The target is Mini-ribonuclease 3 from Nosocomiicoccus.

Target sequence: MDNLYEIHDLTKAYVGDAVYSMYVRKHIVKSSPRIRANDAHQLGTTFEKATSQSKALQALEDILTDEEKEIVRRAKNKKSNTKAKSATSKEYQEATGLEALVGVLYLNEKYDRLDALFEIIVRGEYL

Starting nanobody, numbered sequentially along the chain: EVQLLESGGGEVQPGGSLRLSCAASGSTGGRHRDSWYRQAPGKQREWVSTILVSGRPVYAESVKGRFTISRDNAKNTLYLQMSSLRAEDTAVYYCARRVVLNAPTGEYKRYWGQGTLVTVKP

A model of the two together, with the target as the first chain:
């Protein structure tokens, strides 16, 4: 049985935050090879902020498996001491859920799955 | 309202090929992405492939290299070309369309077909 639910909750989003940033940075530099580091950082934050991650999660929900949806649901129910000033509680919870999913997929070496999800996320096709 | 109707399912031997079609009717004026899903007996429905608004395809790992999704916008029809079929591909295949209702808010509506059965004999 593939038990994606057994990964420790705190390490899911912790890893997921880093993996998310890696995919976003990869997209940015491949799309704009001469971009300056400060401009790349600022553009990256527009993808990574909770409001953007909330919209990305909504765009992904119709392709997630039931197991993946459960990972997201569990992470959304966890409390955190960190909140973005520009995000509602719902948006913060959804962003945490998405990062937890990304972290679980990475920790279980589901790299092709991550590539498929991030094609949707970084292309803005979720709208 | 959008209505989706799948066809092209049937029985095939391992290694064989099938082409599924999904005819869409009703309003198609908005931006949309289209997907195939499948559900084997006793299993959860699983995502197979999506063709994005841009026309770019994305595939589940289990079908990459064997299945090809395409769309004919003039006929308002989605296709799934399946090749190198295996016993584990046996399932009811569903098409789905996700239509953007309000781009700024991210609001969408998803429509489902009735499904078409694909059986790969062991």
């Amino acid at each position: 049985m593939d038990n994606l639910y057994e990964i420790h909750d705190l390490t899911k989003a912790y890893v997921g935050d880093a993996v998310y940033s890696m995919y976003v940075r990869k997209h940015i530099v491949k799309s704009s090879p001469r971009i300056r580091a400060n401009d790349a950082h600022q553009l990256g934050t527009t993808f990574e902020k909770a409001t953007s991650q909330s919209k990305a999660l909504q765009a992904l929900e119709d392709i997630l498996t039931d197991e993946e949806k459960e990972i997201v649901r569990r992470a959304k129910n966890k409390k955190s001491n960190t909140k973005a000033k520009s995000a509602t509680s719902k948006e913060y919870q959804e962003a945490t859920g998405l990062e937890a999913l990304v972290g679980v997929l990475y920790l279980n070496e589901k790299y092709d799955r991550l590539d498929a999800l991030f094609e949707i996320i970084v292309r803005g096709e979720y709208l | 309202e959008v209505q989706l109707l799948e066809s092209g399912g049937g029985e095939v031997q391992p290694g064989g090929s099938l082409r599924l079609s999904c005819a869409a009717s009703g309003s198609t004026g908005g931006r949309h992405r289209d997907s195939w899903y499948r559900q084997a007996p006793g299993k959860q429905r699983e995502w197979v492939s999506t063709i994005l608004v841009s026309g770019r395809p994305v595939y589940a790992e289990s079908v990459k290299g064997r299945f090809t999704i395409s769309r004919d916008n003039a006929k308002n029809t989605l296709y799934l070309q399946m090749s190198s079929l295996r016993a584990e591909d046996t399932a009811v295949y569903y098409c789905a369309r996700r239509v953007v209702l309000n781009a700024p808010t991210g609001e969408y509506k998803r429509y489902w077909g009735q499904g078409t059965l694909v059986t790969v004999k062991p």

All structures and binding outcomes here are computed predictions, and none has been measured.

The first mutant, R33V in CDR1, is a far poorer predicted binder than the starting design, which remains the baseline. R33 forms a salt bridge with target D62 and a hydrogen bond to the backbone of target A59. Valine's short, nonpolar side chain can supply neither, which may be why the complex cannot be modelled reliably.

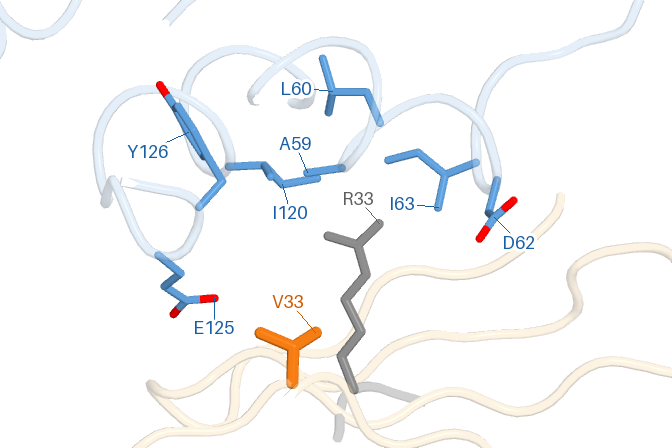
R33V near target A59 and D62, with the old side chain in gray, the new one in orange and target residues in blue. Here and below, any dashes link polar atoms that lie close in one sampled model; some don't hold up in repeat predictions, and the text doesn't count them.

L52T/R98L, spanning CDR2 and CDR3, is far inferior by the score. In the baseline, L52 rests against target I120 and E125, while R98 hydrogen-bonds to the backbone of target Y126. The mutant has no dependable placement. Less nonpolar bulk at 52, the missing donor at 98, or both could be responsible.

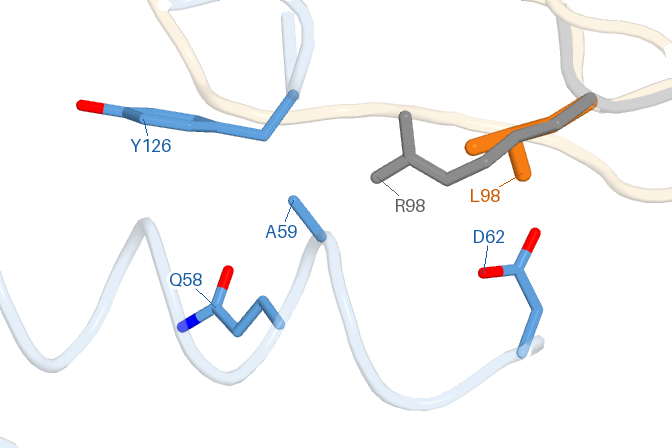
R98L laid onto the earlier design's pose, near target A59, D62 and Y126.

R33Q also gives a much poorer predicted binder, with an uncertain position on the target. Glutamine can still donate a hydrogen bond, but it is shorter than arginine and cannot form a salt bridge with target D62. Polarity alone seems insufficient here.

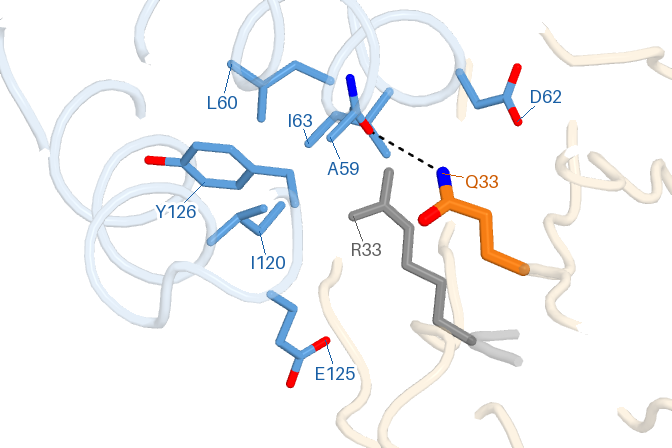
R33Q beside target A59, D62 and I63.

With S54Y/Y108Q, the design is far inferior by the score. Beforehand, S54 in CDR2 makes a backbone hydrogen bond to target E125, and Y108 in CDR3 only grazes target Q58. No clear binding mode emerges afterward. A bulky ring might crowd CDR2, but its effect cannot be separated from the loss of the CDR3 ring.

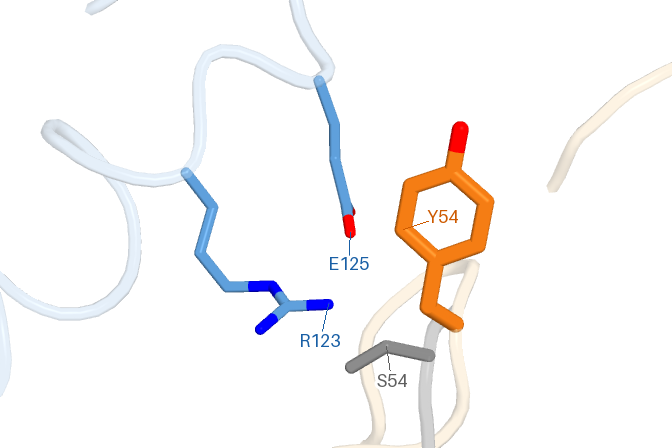
S54Y beside target R123 and E125.

The CDR3 mutant T105L is a poorer predicted binder. T105 has no consistent contact with the target, and the leucine version cannot be placed with confidence, so the contacts do not explain the decline.

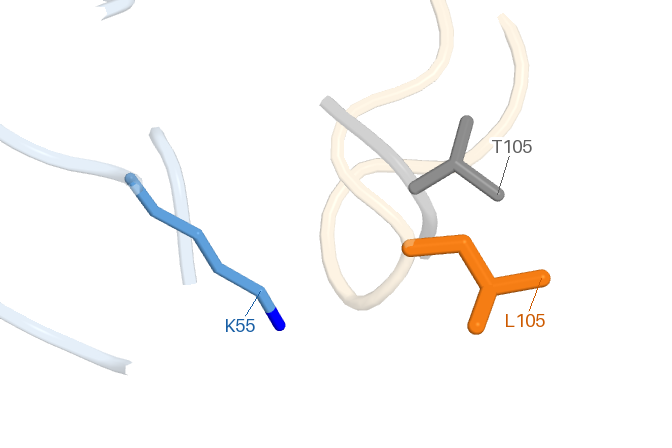
T105L near target K55.

S54D is a far better predicted binder and becomes the baseline. The serine's backbone hydrogen bond to target E125 gives way to a negative charge near that same glutamate, ordinarily an unfavorable pairing. Around it, however, binder L52 and R56 gain packing against target R123, and V58 against target E119. In CDR3, R98 loses its hydrogen bond to target Y126, and V100 leaves target L127. Attraction between the aspartate and nearby target R123 may settle CDR2 against the helix and outweigh these costs.

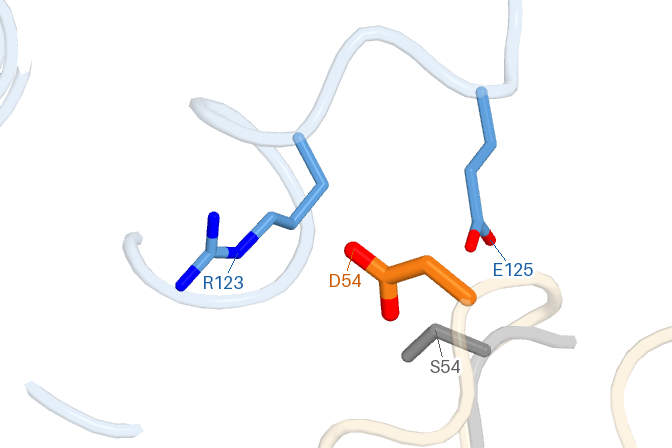
S54D beside target R123 and E125.

Against this baseline, R33Y is far inferior by the score. The arginine still links target D62 and the A59 backbone, whereas the tyrosine mutant finds no convincing fit. As with valine and glutamine, a neutral side chain apparently cannot match arginine's combination of reach, charge and hydrogen bonding.

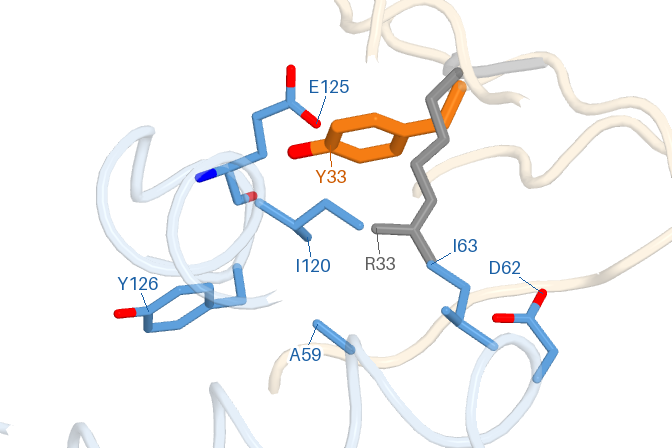
R33Y laid onto the earlier design's pose, near target A59, D62 and I63.

V58F, in CDR2, yields a much poorer predicted binder. Valine lies against A116 and E119 on a target helix, and with phenylalanine the docking becomes uncertain. The close approach to a small alanine probably leaves too little room for a ring.

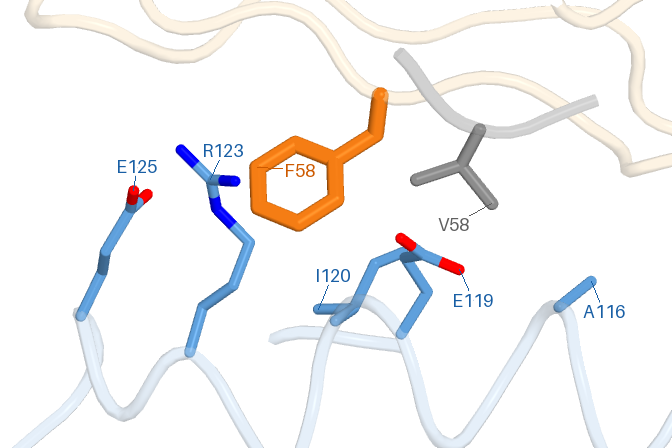
V58F near target A116, E119 and I120.

By the score, R98G is far inferior. In the baseline, R98 packs against target A59, and the glycine mutant has no well-defined bound arrangement. Removing the side chain takes away that packing surface and may also loosen CDR3.

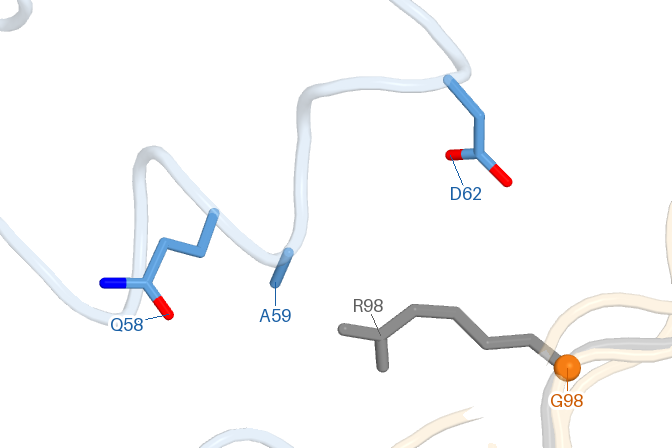
R98G laid onto the earlier design's pose, near target Q58, A59 and D62.

The CDR3 replacement R110W makes a far poorer predicted binder. R110 both lies against target D62 and forms a salt bridge with it. Tryptophan removes the charge and adds a broad, rigid ring, and either change might explain why the modelled complex becomes unreliable.

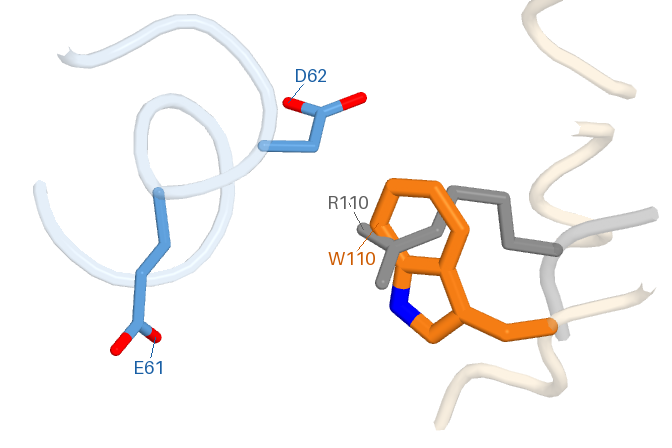
R110W beside target E61 and D62.

R56Y, in CDR2, is superior by the score and joins S54D in the baseline. The arginine pairs with target E119 but also brings its positive charge close to target R123. Tyrosine packs against both, plausibly relieving the repulsion while offering a flat face to their long side chains. Binder L52 shifts from target R123 and E125 to I120, and framework Q44 loses its packing against target D66.

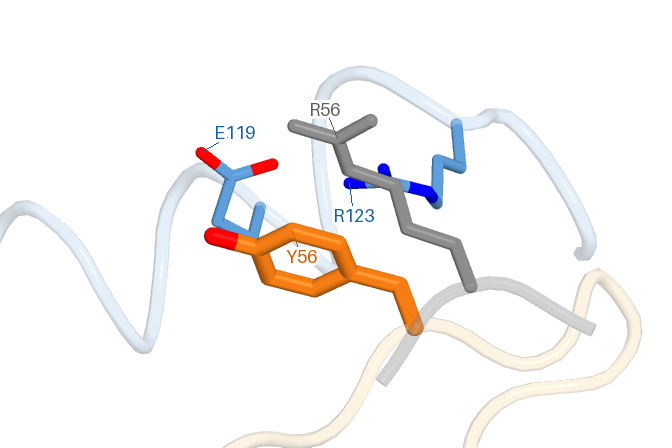
R56Y beside target E119 and R123.

R31P, in CDR1, is a poorer predicted binder than the new baseline. R31 only brushes target E125, and proline makes no lasting contact. So small a difference explains little, though proline could distort the loop that carries R33.

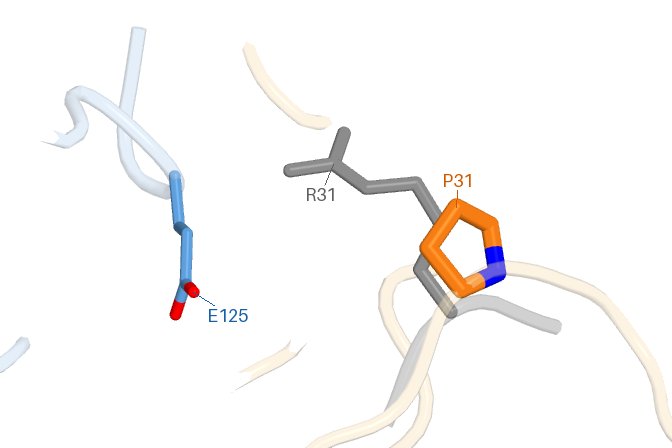
R31P near target E125.

The double mutant V58Y/T105H is far inferior by the score. Baseline V58 sits against target A116, and T105 makes only glancing contact with target Q58. The mutant's placement is unresolved. Crowding at 58 would agree with the V58F result, although the histidine may contribute.

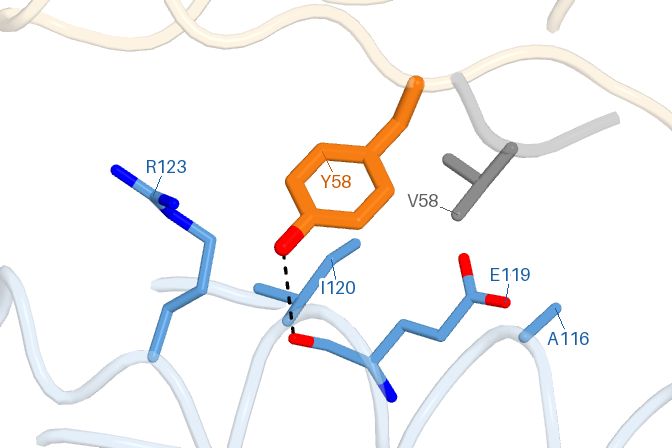
V58Y near target A116, E119 and I120.

L52E produces a much poorer predicted binder. Leucine packs against target I120, which the glutamate scarcely reaches. Neighboring V53 loses its backbone hydrogen bond and packing with target E125, and R110 loses its salt bridge to target D62. A carboxylate is probably ill suited to this nonpolar spot near the target's acidic E119 and E125.

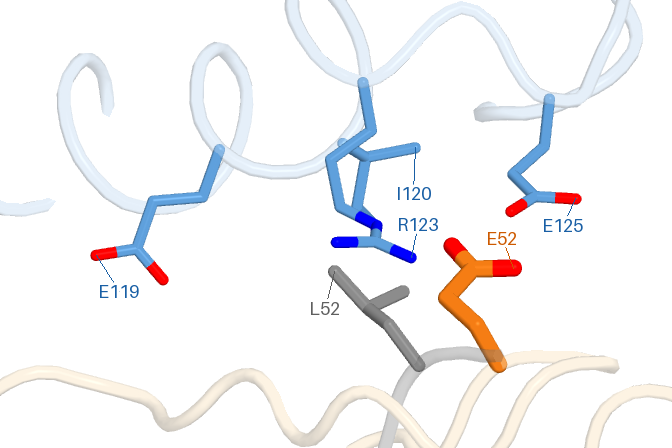
L52E among target E119, I120, R123 and E125.

R31N/R110Y is about level with the baseline by the score and is not carried forward. Asparagine gives up a marginal contact with target E125. Tyrosine keeps the packing against target D62 and substitutes a hydrogen bond for the salt bridge. Positive charge at 110 therefore looks dispensable, suggesting that tryptophan's difficulty there lies in its size or shape.

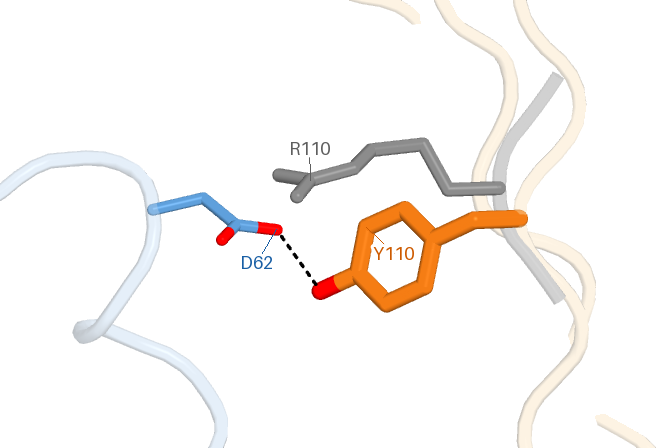
R110Y beside target D62.

A103F, in CDR3, leaves predicted binding about the same, so the baseline stands. Alanine skims target E125, Y126 and L127. Phenylalanine packs against E125, and binder L52 regains contact with target R123, but the added packing brings no evident benefit.

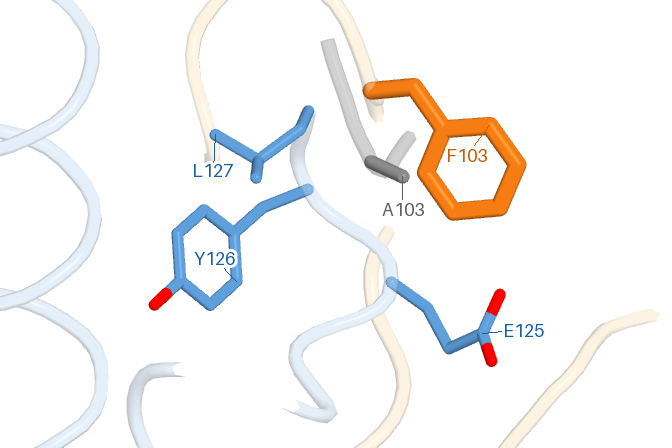
A103F near target E125, Y126 and L127.

Y56I is a far poorer predicted binder. Where tyrosine lies against target E119 and R123, isoleucine hardly meets either, and binder V53 loses its backbone hydrogen bond to target E125. Binder V58 gains packing against target E119 and D54 no longer sits near target E125, but these changes do not compensate. A short, branched side chain seems unable to cover the surface that a ring spans.

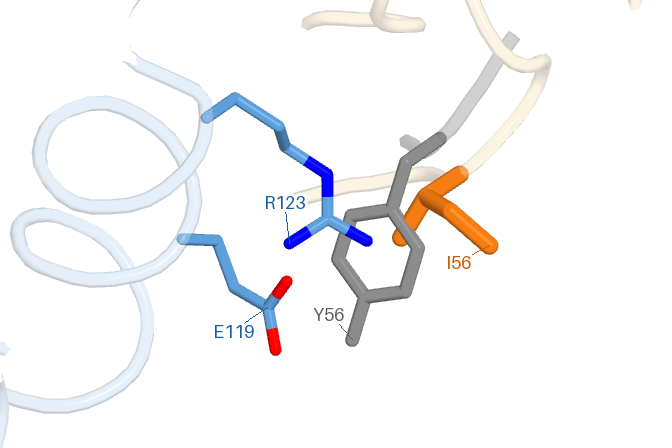
Y56I beside target E119 and R123.

Y56W/R110S is a better predicted binder and becomes the baseline. Tryptophan keeps the packing against target E119 and R123 and adds a hydrogen bond to E119. Serine retains only slight contact with target D62, which loses its salt bridges to both R110 and R33. In the framework, Q44 gains packing and a hydrogen bond to the backbone of target D66, and W47 gains contact with target A116. Binder D54 is also no longer close to the like charge of target E125. The larger ring may drive the improvement, or the small serine may let the framework settle closer, but neither replacement is tested alone.

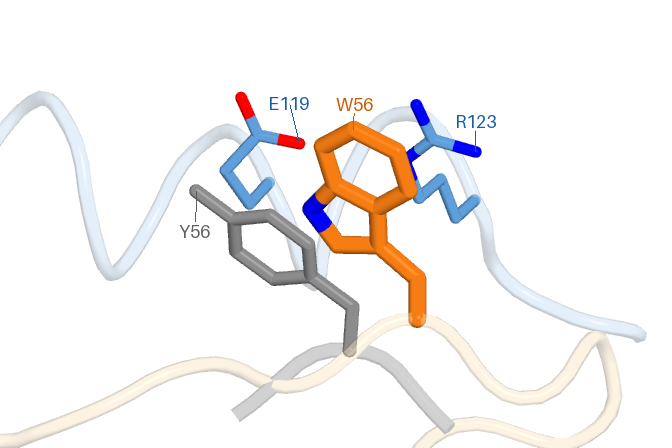
Y56W beside target E119 and R123.

The best design overall carries S54D/R56W/R110S. It is a far better predicted binder than the starting nanobody, and its interface is modelled with confidence.

Final sequence: EVQLLESGGGEVQPGGSLRLSCAASGSTGGRHRDSWYRQAPGKQREWVSTILVDGWPVYAESVKGRFTISRDNAKNTLYLQMSSLRAEDTAVYYCARRVVLNAPTGEYKSYWGQGTLVTVKP

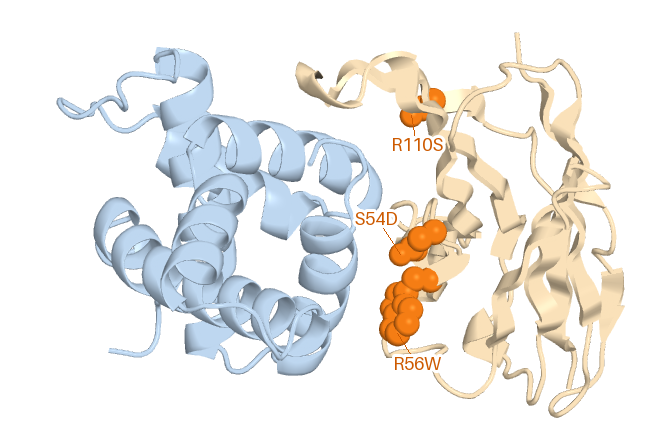
The whole final complex, with the target in pale blue, the binder in pale orange and side chains that differ from the start as orange spheres.

The predictions favor a binder whose CDR2 fits closely against the target from A116 to E125. That means leucine at 52 against target I120, compact valine at 58 against target A116, and an aromatic ring at 56 across target E119 and R123. They also favor aspartate at 54, which forms a salt bridge with target R123 in the final model. Arginines at 33 and 98 are worth keeping against target A59, while framework Y37, Q44 and W47, never varied, meet target D62, D66 and I63 respectively. Position 110 is more permissive, accepting tyrosine or serine in double mutants.

The predictions disfavor neutral replacements at 33, glutamate at 52, isoleucine at 56, rings at 58, glycine at 98 and tryptophan at 110. At the margins, proline at 31 and leucine at 105 lower predicted binding, and extra bulk at 103 offers no clear gain.